Mutations in an antibody Fv designed against a Mucor protein

The target was a ribosomal protein/NADH dehydrogenase domain-containing protein from the fungus Mucor, or possibly a single domain of it. The site lay toward its C-terminal end, where a strand leads through a loop into a helix and a short tail.

Target sequence: MSALKSQLKGLKELRLQFCQTSPSSSGLRDFVAKNYISIKQANPELPILVREASGIEARAFARFDKGVERKVILQNASAQEIENTLAQLTKSA

Starting Fv: VH: EVQLAESGGGLVQPGGSLRLSCAASGFTLQNYPMHWVRQVTGNGLEWVSTIDQKGNTYYSDSVKGRFTVSRENAKNALFLQINGLRAGDTAVYYCARTSRVSPGALQLWGRGTLVTVSS VL: DIQMTQSPSSLSASLGDRVTITCRASQTIGKELNWYQQKPGKAPKLLIYGASYDMIGVPSRFSGSGSGTDFTLTISSLQPEDFATYYCQQSYDLKSLTFGQGTRLEIK

The predicted pose of the binder on its target:
């Protein structure tokens, strides 16, 4: 059971950016397709911004209180690697 | 499931050479910066070498010119060629993978392989 | 190279104690400071990255703080499994990672 499908305390925004077609983004595309609704249901007030652009590197940003923002590169990651990495990224300090 | 396994250590005479290997499973090694770190018995950790995703290599001053880090994508393996060995090179050698959440934070480690340089 | 100096080199403490280990960098490194725990015969385990961020699975009694040149690892209530050697490591210069010399934490 993923921590991402529980209430994410302290997280103000999650941004997910990837190429709509490249193999290097396929893990993040698959992750979003499988998990977006569940995460949003557990966190209905959390903005989850999904952006697609041709040729971009797969990446995520987590924004917290006091303007703190953290970034991770997800290029060539599997869906499971992405789930694990985003769980770490969104964990409050 | 996600693992690193080092091999190739052993007993060698001063001036000798060894080739250390690090097999990766559960992830594609070329998608991460990879590192070698060594530890003399009872002593601290010393960074040895890095190879990044683009193939750029970096070495500590203590090994520069004697050690060569490389990888073979077809084998999903990292290698360290260690030449001109001397007593100060006796150590357990670990391979390690960088975390995606923080570049240079070494999240995944192998169990190490022992290199012993005899007199 | 960026030199990392840990203090103390060794420390004896009792169960339940609050333990503080410090790490100083020879130049400013922002928050690019990581903490590791190593038990005998085992590989190091990453505890804290970015000075203050806990890895998932690390007990909440571990915390990191600091920025610039001075950093602290704190264990708020020492448990039997916490007796180990602790290392700080800078990742500010990705072309030359360096570790502190380690702090051995022993039961008293």
């Amino acid at each position: 059971m993923s921590a991402l499908k529980s209430q994410l305390k302290g997280l103000k925004e999650l941004r997910l950016q990837f190429c709509q077609t490249s193999p290097s983004s396929s893990g993040l595309r698959d992750f979003v397709a499988k998990n977006y609704i569940s995460i949003k249901q557990a966190n209905p007030e959390l903005p989850i911004l999904v952006r697609e652009a041709s040729g971009i590197e797969a990446r995520a940003f987590a924004r917290f209180d006091k303007g703190v923002e953290r970034k991770v590169i997800l290029q060539n990651a599997s869906a499971q690697e992405i789930e694990n990495t985003l769980a770490q990224l969104t964990k409050s300090a | 499931e996600v693992q690193l396994a080092e091999s190739g250590g052993g007993l060698v005479q001063p001036g000798g050479s060894l080739r250390l290997s690090c097999a990766a499973s559960g992830f594609t090694l070329q998608n991460y910066p990879m590192h070698w770190v060594r530890q003399v018995t009872g002593n601290g950790l010393e960074w040895v070498s890095t190879i990044d995703q683009k193939g750029n290599t970096y070495y500590s001053d203590s090994v520069k010119g004697r050690f060569t880090v490389s990888r073979e994508n077809a084998k999903n393996a990292l290698f360290l060629q260690i030449n001109g060995l001397r007593a100060g090179d006796t150590a357990v050698y670990y391979c390690a993978r960088t975390s995606r959440v923080s570049p240079g934070a070494l999240q995944l480690w192998g169990r190490g392989t022992l290199v012993t340089v005899s007199s | 190279d960026i030199q990392m100096t840990q203090s103390p080199s060794s420390l004896s403490a009792s169960l339940g104690d609050r333990v503080t280990i410090t790490c100083r960098a020879s130049q400013t490194i922002g928050k690019e400071l990581n903490w590791y725990q190593q038990k005998p015969g085992k590989a190091p385990k990453l505890l804290i990255y970015g000075a203050s961020y806990d890895m998932i699975g690390v007990p909440s009694r571990f915390s990191g703080s600091g920025s610039g040149t001075d950093f602290t690892l704190t264990i708020s209530s020492l448990q039997p499994e916490d007796f180990a050697t602790y290392y700080c490591q800078q990742s500010y210069d990705l072309k030359s990672l360096t570790f502190g010399q380690g702090t051995r934490l022993e039961i008293k």

Residues were numbered sequentially along each chain; those marked heavy or light belong to the antibody, and all others to the target. All structures and outcomes were computed, so they are predictions of binding and not measurements.

At the start, the heavy chain met the target's loop and the nearby helix, including E81 and Q88, while CDR-L2 and the adjoining light framework lay against R70, the helix and the tail. Each mutant was built on the running best, initially this starting design, and compared with it.

The first mutant, light Y49→Q, ranked far worse. This framework tyrosine had hydrogen-bonded to R70 and rested against both R70 and Q88. Glutamine can also form hydrogen bonds but has no flat ring to lay against these long side chains, which may be why the complex could not be placed reliably.

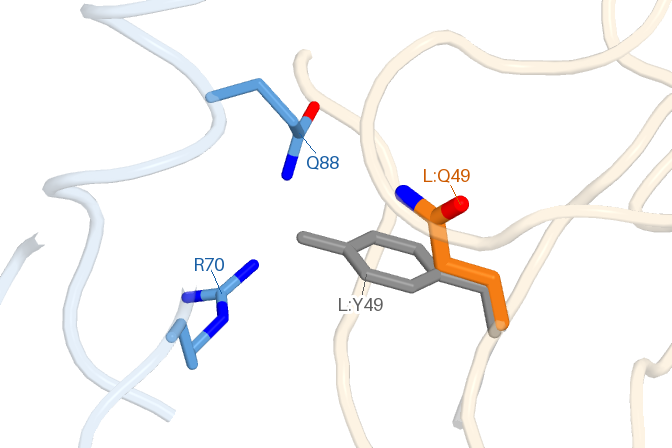
Light Y49→Q overlaid on the earlier pose near R70 and Q88, with the old side chain gray, the new one orange and target residues blue. Throughout, dashed lines are the polar contacts of just the one model drawn; some don't hold up in repeat predictions, and the text doesn't count them.

Heavy R100→M with light I56→P was predicted to diminish binding sharply, and the pose became uncertain. Heavy R100, in CDR-H3, had hydrogen-bonded to the backbone of I73 and Q75 and touched A77, while light I56, in CDR-L2, had nestled against A87, Q88 and K91 with a backbone hydrogen bond to Q88. Methionine lacks arginine's donor groups and proline has no backbone NH, so either mutation could have been responsible.

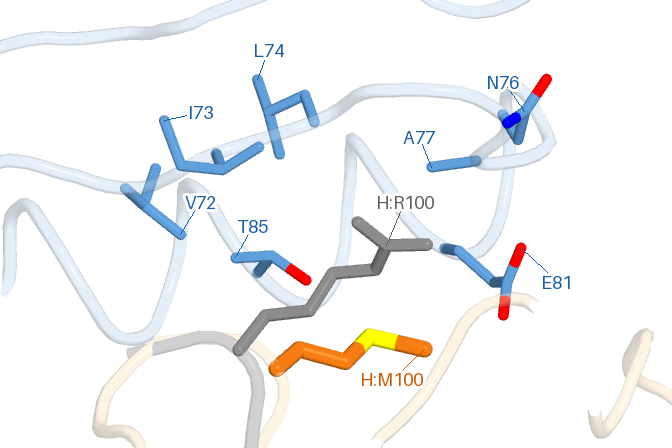
Heavy R100→M overlaid on the earlier pose, among I73, A77 and neighbouring target residues.

With heavy Y32→G, the modelled interface deteriorated. The CDR-H1 tyrosine had hydrogen-bonded to E81, whereas glycine made no lasting contact. Heavy R97 and heavy R100 formed salt bridges to E81 instead, but these apparently did not make up for the tyrosine.

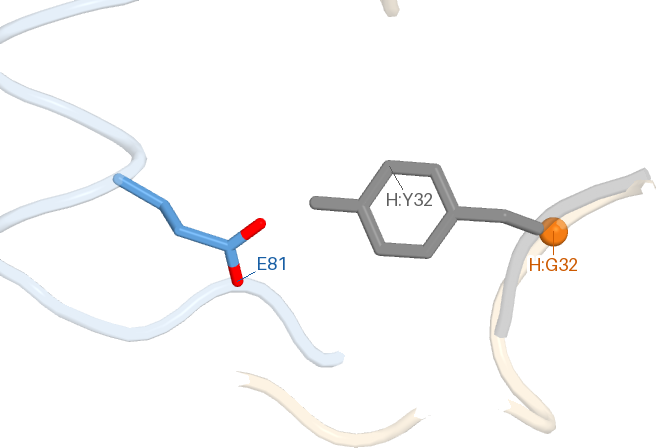
Heavy Y32→G beside the target's E81.

Heavy R100→H, tried alone, ranked far worse and left no dependable pose. Histidine can donate hydrogen bonds, but it is shorter than arginine and mostly uncharged, and probably could not reach the backbone of I73 and Q75 in the same way.

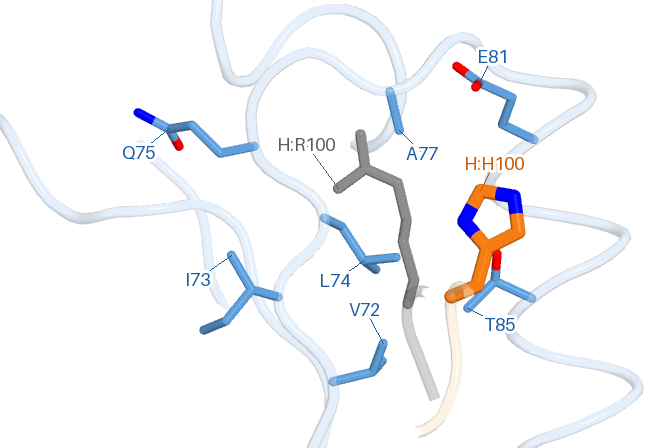
Heavy R100→H overlaid on the earlier pose, with I73, Q75 and A77 among the target residues shown.

A large drop in predicted binding also followed heavy R100→P, again without a settled pose. Proline offers no donor to the target's backbone and may also have constrained the shape of CDR-H3.

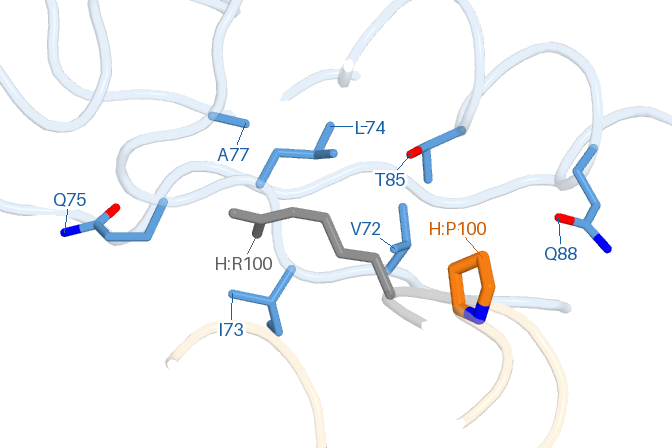
Heavy R100→P near the target's I73, Q75 and A77.

Heavy S102→A together with light Y53→W improved the modelled interface, and this mutant became the running best. Heavy position 102, in CDR-H3, had no persistent target contact as either residue. In CDR-L2, light Y53 had lain against R70 and A93; tryptophan kept these partners and extended to F64, V68 and S92, while heavy V101 gained contact with L89. A broader ring covering a partly hydrophobic patch was the likeliest explanation, although the two mutations were not tested singly.

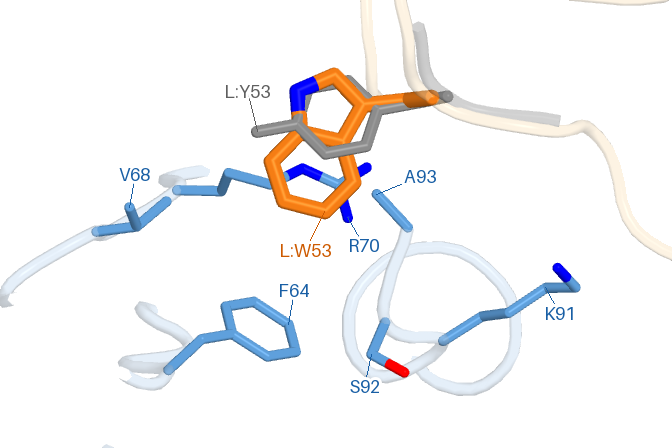
Light Y53→W among the target's F64, V68, R70, S92 and A93.

Combining heavy R100→Y with light D54→S gave a mutant that ranked far worse and could not be positioned with confidence. The arginine had bonded to the backbone of I73 and Q75 and by now touched T85 as well as A77. Light D54, in CDR-L2, had bonded to Q88 through its backbone, which serine could in principle also do. Given the earlier results, losing the arginine was probably enough, though the serine may have contributed.

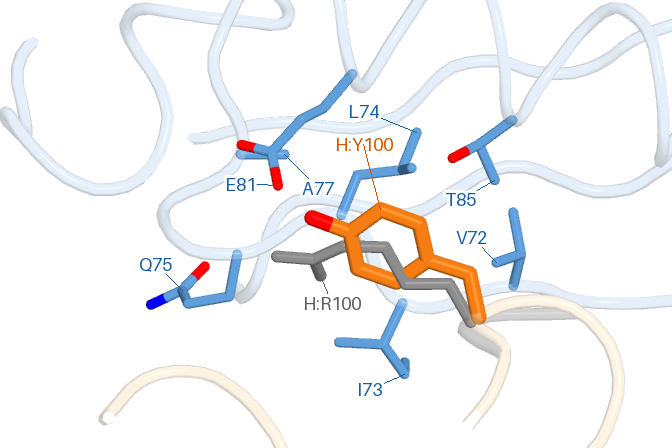
Heavy R100→Y overlaid on the earlier pose, near I73, Q75, A77 and T85.

Heavy N31→S paired with the reversion light W53→Y ranked worse. Heavy N31, in CDR-H1, had hydrogen-bonded to the backbone of N76, which the shorter serine only grazed. The tyrosine fell back to R70 and A93, giving up F64, V68 and S92. This fitted a benefit from tryptophan, but both positions lost contact and their shares could not be separated.

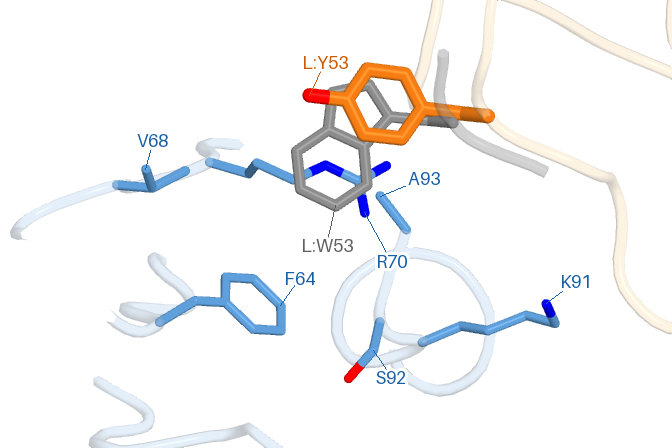
Light W53→Y with the target's F64, V68, R70, S92 and A93.

When light W53→Y was joined by light I56→D, the modelled interface deteriorated severely and no convincing pose remained. The smaller ring had been compatible with a defined pose before, so suspicion fell on the aspartate. It put a charge where isoleucine had lain against A87 and the side chains of Q88 and K91, a setting that seemed to suit a nonpolar residue despite the nearby lysine.

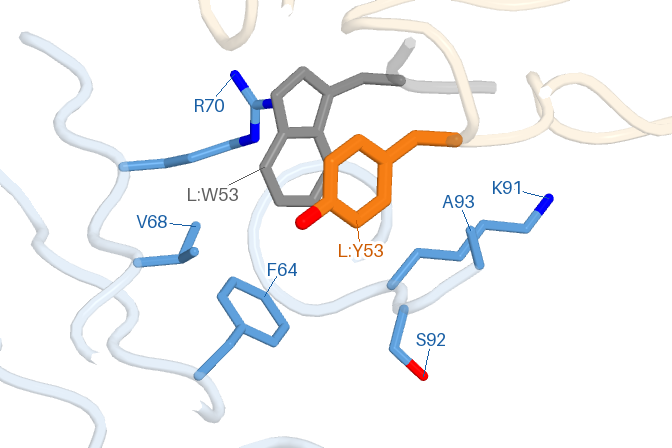
Light W53→Y, shown with F64, V68, R70 and the target's K91 to A93.

Light Y49→N was predicted to diminish binding greatly. In the running best, the tyrosine both hydrogen-bonded to and lay against R70 and Q88; asparagine retained only a hydrogen bond to R70. As with glutamine, an amide did not replace the ring, suggesting that tyrosine's reach and surface mattered.

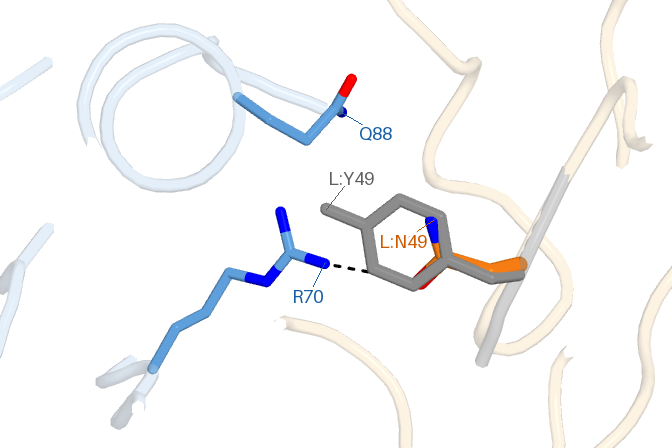
Light Y49→N beside the target's R70 and Q88.

Heavy Y32→H left the ranking essentially unchanged and was not carried forward. Histidine preserved the hydrogen bond to E81, so a different ring bearing a donor appeared able to do the same job.

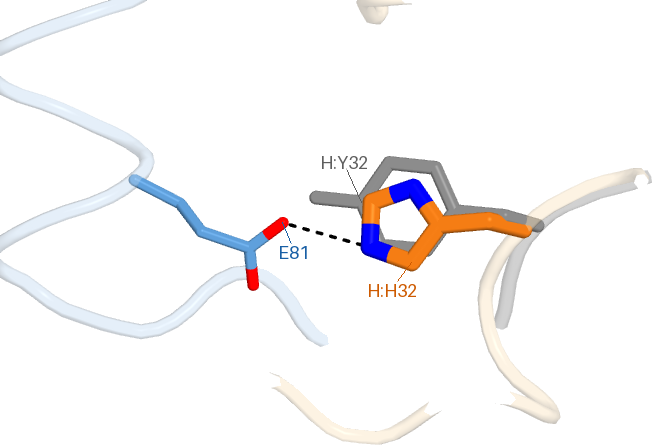
Heavy Y32→H next to the target's E81.

The mutant carrying heavy Y32→T ranked far worse. Threonine has a hydroxyl, but on a much shorter side chain, and it made no stable contact with E81. The pose shifted, and light Y49 lost its packing against R70 and its hydrogen bond to Q88. Heavy position 32 may therefore have helped orient the whole Fv. Glycine had cost less, perhaps because arginines took over E81 in that mutant.

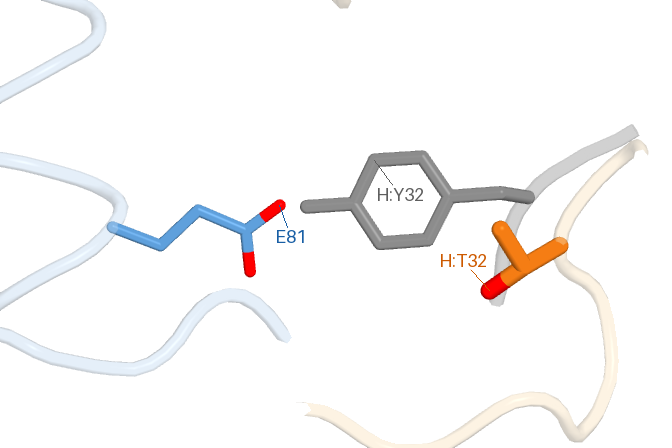
Heavy Y32→T, shown with the target's E81.

Predicted binding fell steeply with heavy N31→Q and light M55→S, and the placement of the Fv became unreliable. The asparagine had bonded to the backbone of N76, and the CDR-L2 methionine had rested on Q88. Glutamine's extra length could have misplaced the amide, or the small, polar serine could have left Q88 less well covered; the pair did not reveal which.

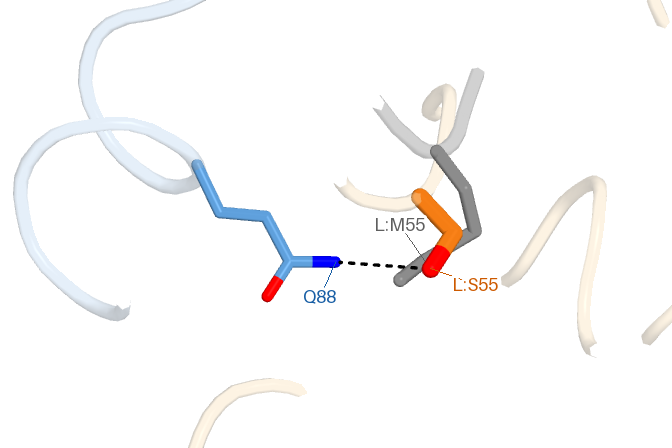
Light M55→S beside the target's Q88.

Heavy N31→Y was predicted to boost binding and was kept as the new running best. The hydrogen bond to the backbone of N76 gave way to packing of the tyrosine against that residue. That bond was thus dispensable, and a broad ring appeared to suit this loop better than a small polar group.

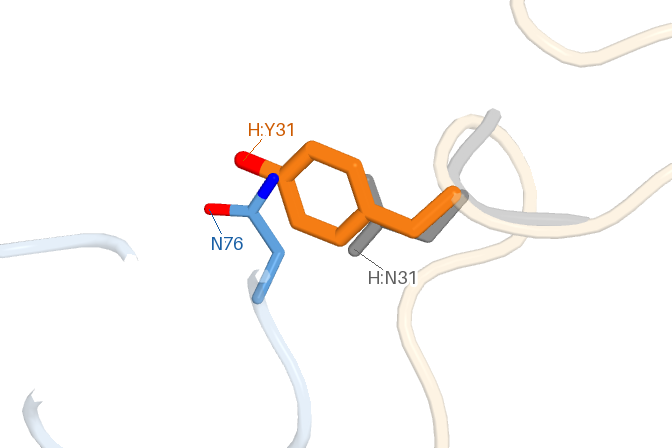
Heavy N31→Y at the target's N76.

With heavy R97→I and light I56→F, the modelled interface deteriorated markedly. Heavy R97, in CDR-H3, had only brushed E81, and isoleucine made no regular contact. Phenylalanine kept the backbone hydrogen bond to Q88 but touched A3 instead of packing against A87, Q88 and K91, while heavy V101 picked up V72. The ring may have been too bulky for the isoleucine's niche, although removing a positive charge near E81 could also have mattered.

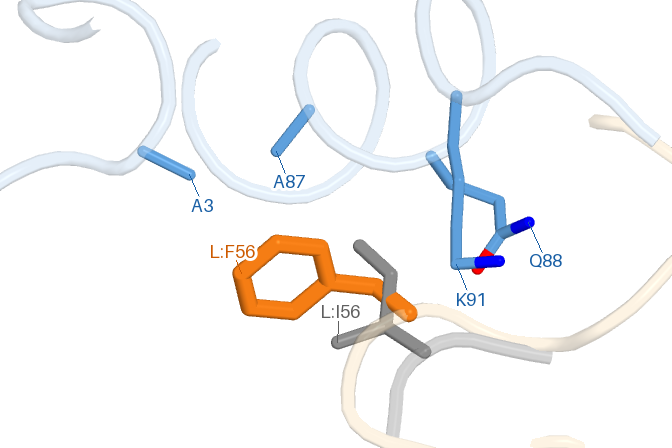
Light I56→F with the target's A3, A87, Q88 and K91.

The best design overall carried heavy N31→Y, heavy S102→A and light Y53→W. It ranked better than the start, and its interface was predicted with moderate confidence.

Final Fv: VH: EVQLAESGGGLVQPGGSLRLSCAASGFTLQYYPMHWVRQVTGNGLEWVSTIDQKGNTYYSDSVKGRFTVSRENAKNALFLQINGLRAGDTAVYYCARTSRVAPGALQLWGRGTLVTVSS VL: DIQMTQSPSSLSASLGDRVTITCRASQTIGKELNWYQQKPGKAPKLLIYGASWDMIGVPSRFSGSGSGTDFTLTISSLQPEDFATYYCQQSYDLKSLTFGQGTRLEIK

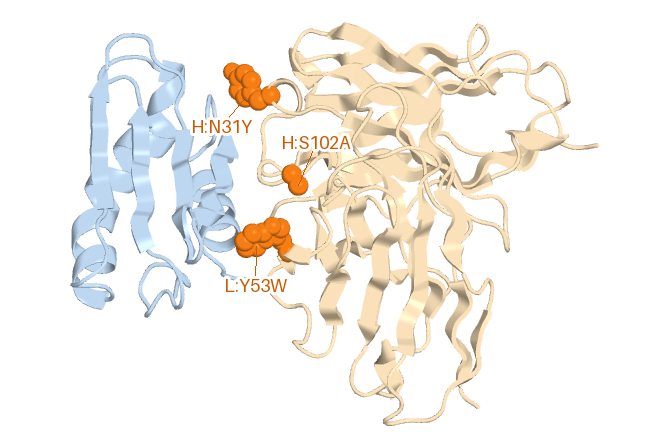
The whole final complex, with the target pale blue, the Fv pale orange and the side chains that differ from the start as orange spheres.

On the heavy chain, the predictions favored arginine at position 100 for the backbone of I73 and Q75, tyrosine or histidine at 32 to reach E81, and tyrosine at 31 to lie against N76. On the light chain, they favored tyrosine at 49 across R70 and Q88 and, less certainly because they were only tested alongside other mutations, tryptophan at 53 over F64 and V68 and isoleucine at 56 against A87, Q88 and K91. Heavy V101, light M55 and the backbone of light D54 completed the contacts around Q88. The predictions argued against replacing heavy R100, putting glycine or threonine at heavy 32, or exchanging the ring of light Y49 for an amide, and more tentatively against proline, a negative charge or a bulky ring at light 56.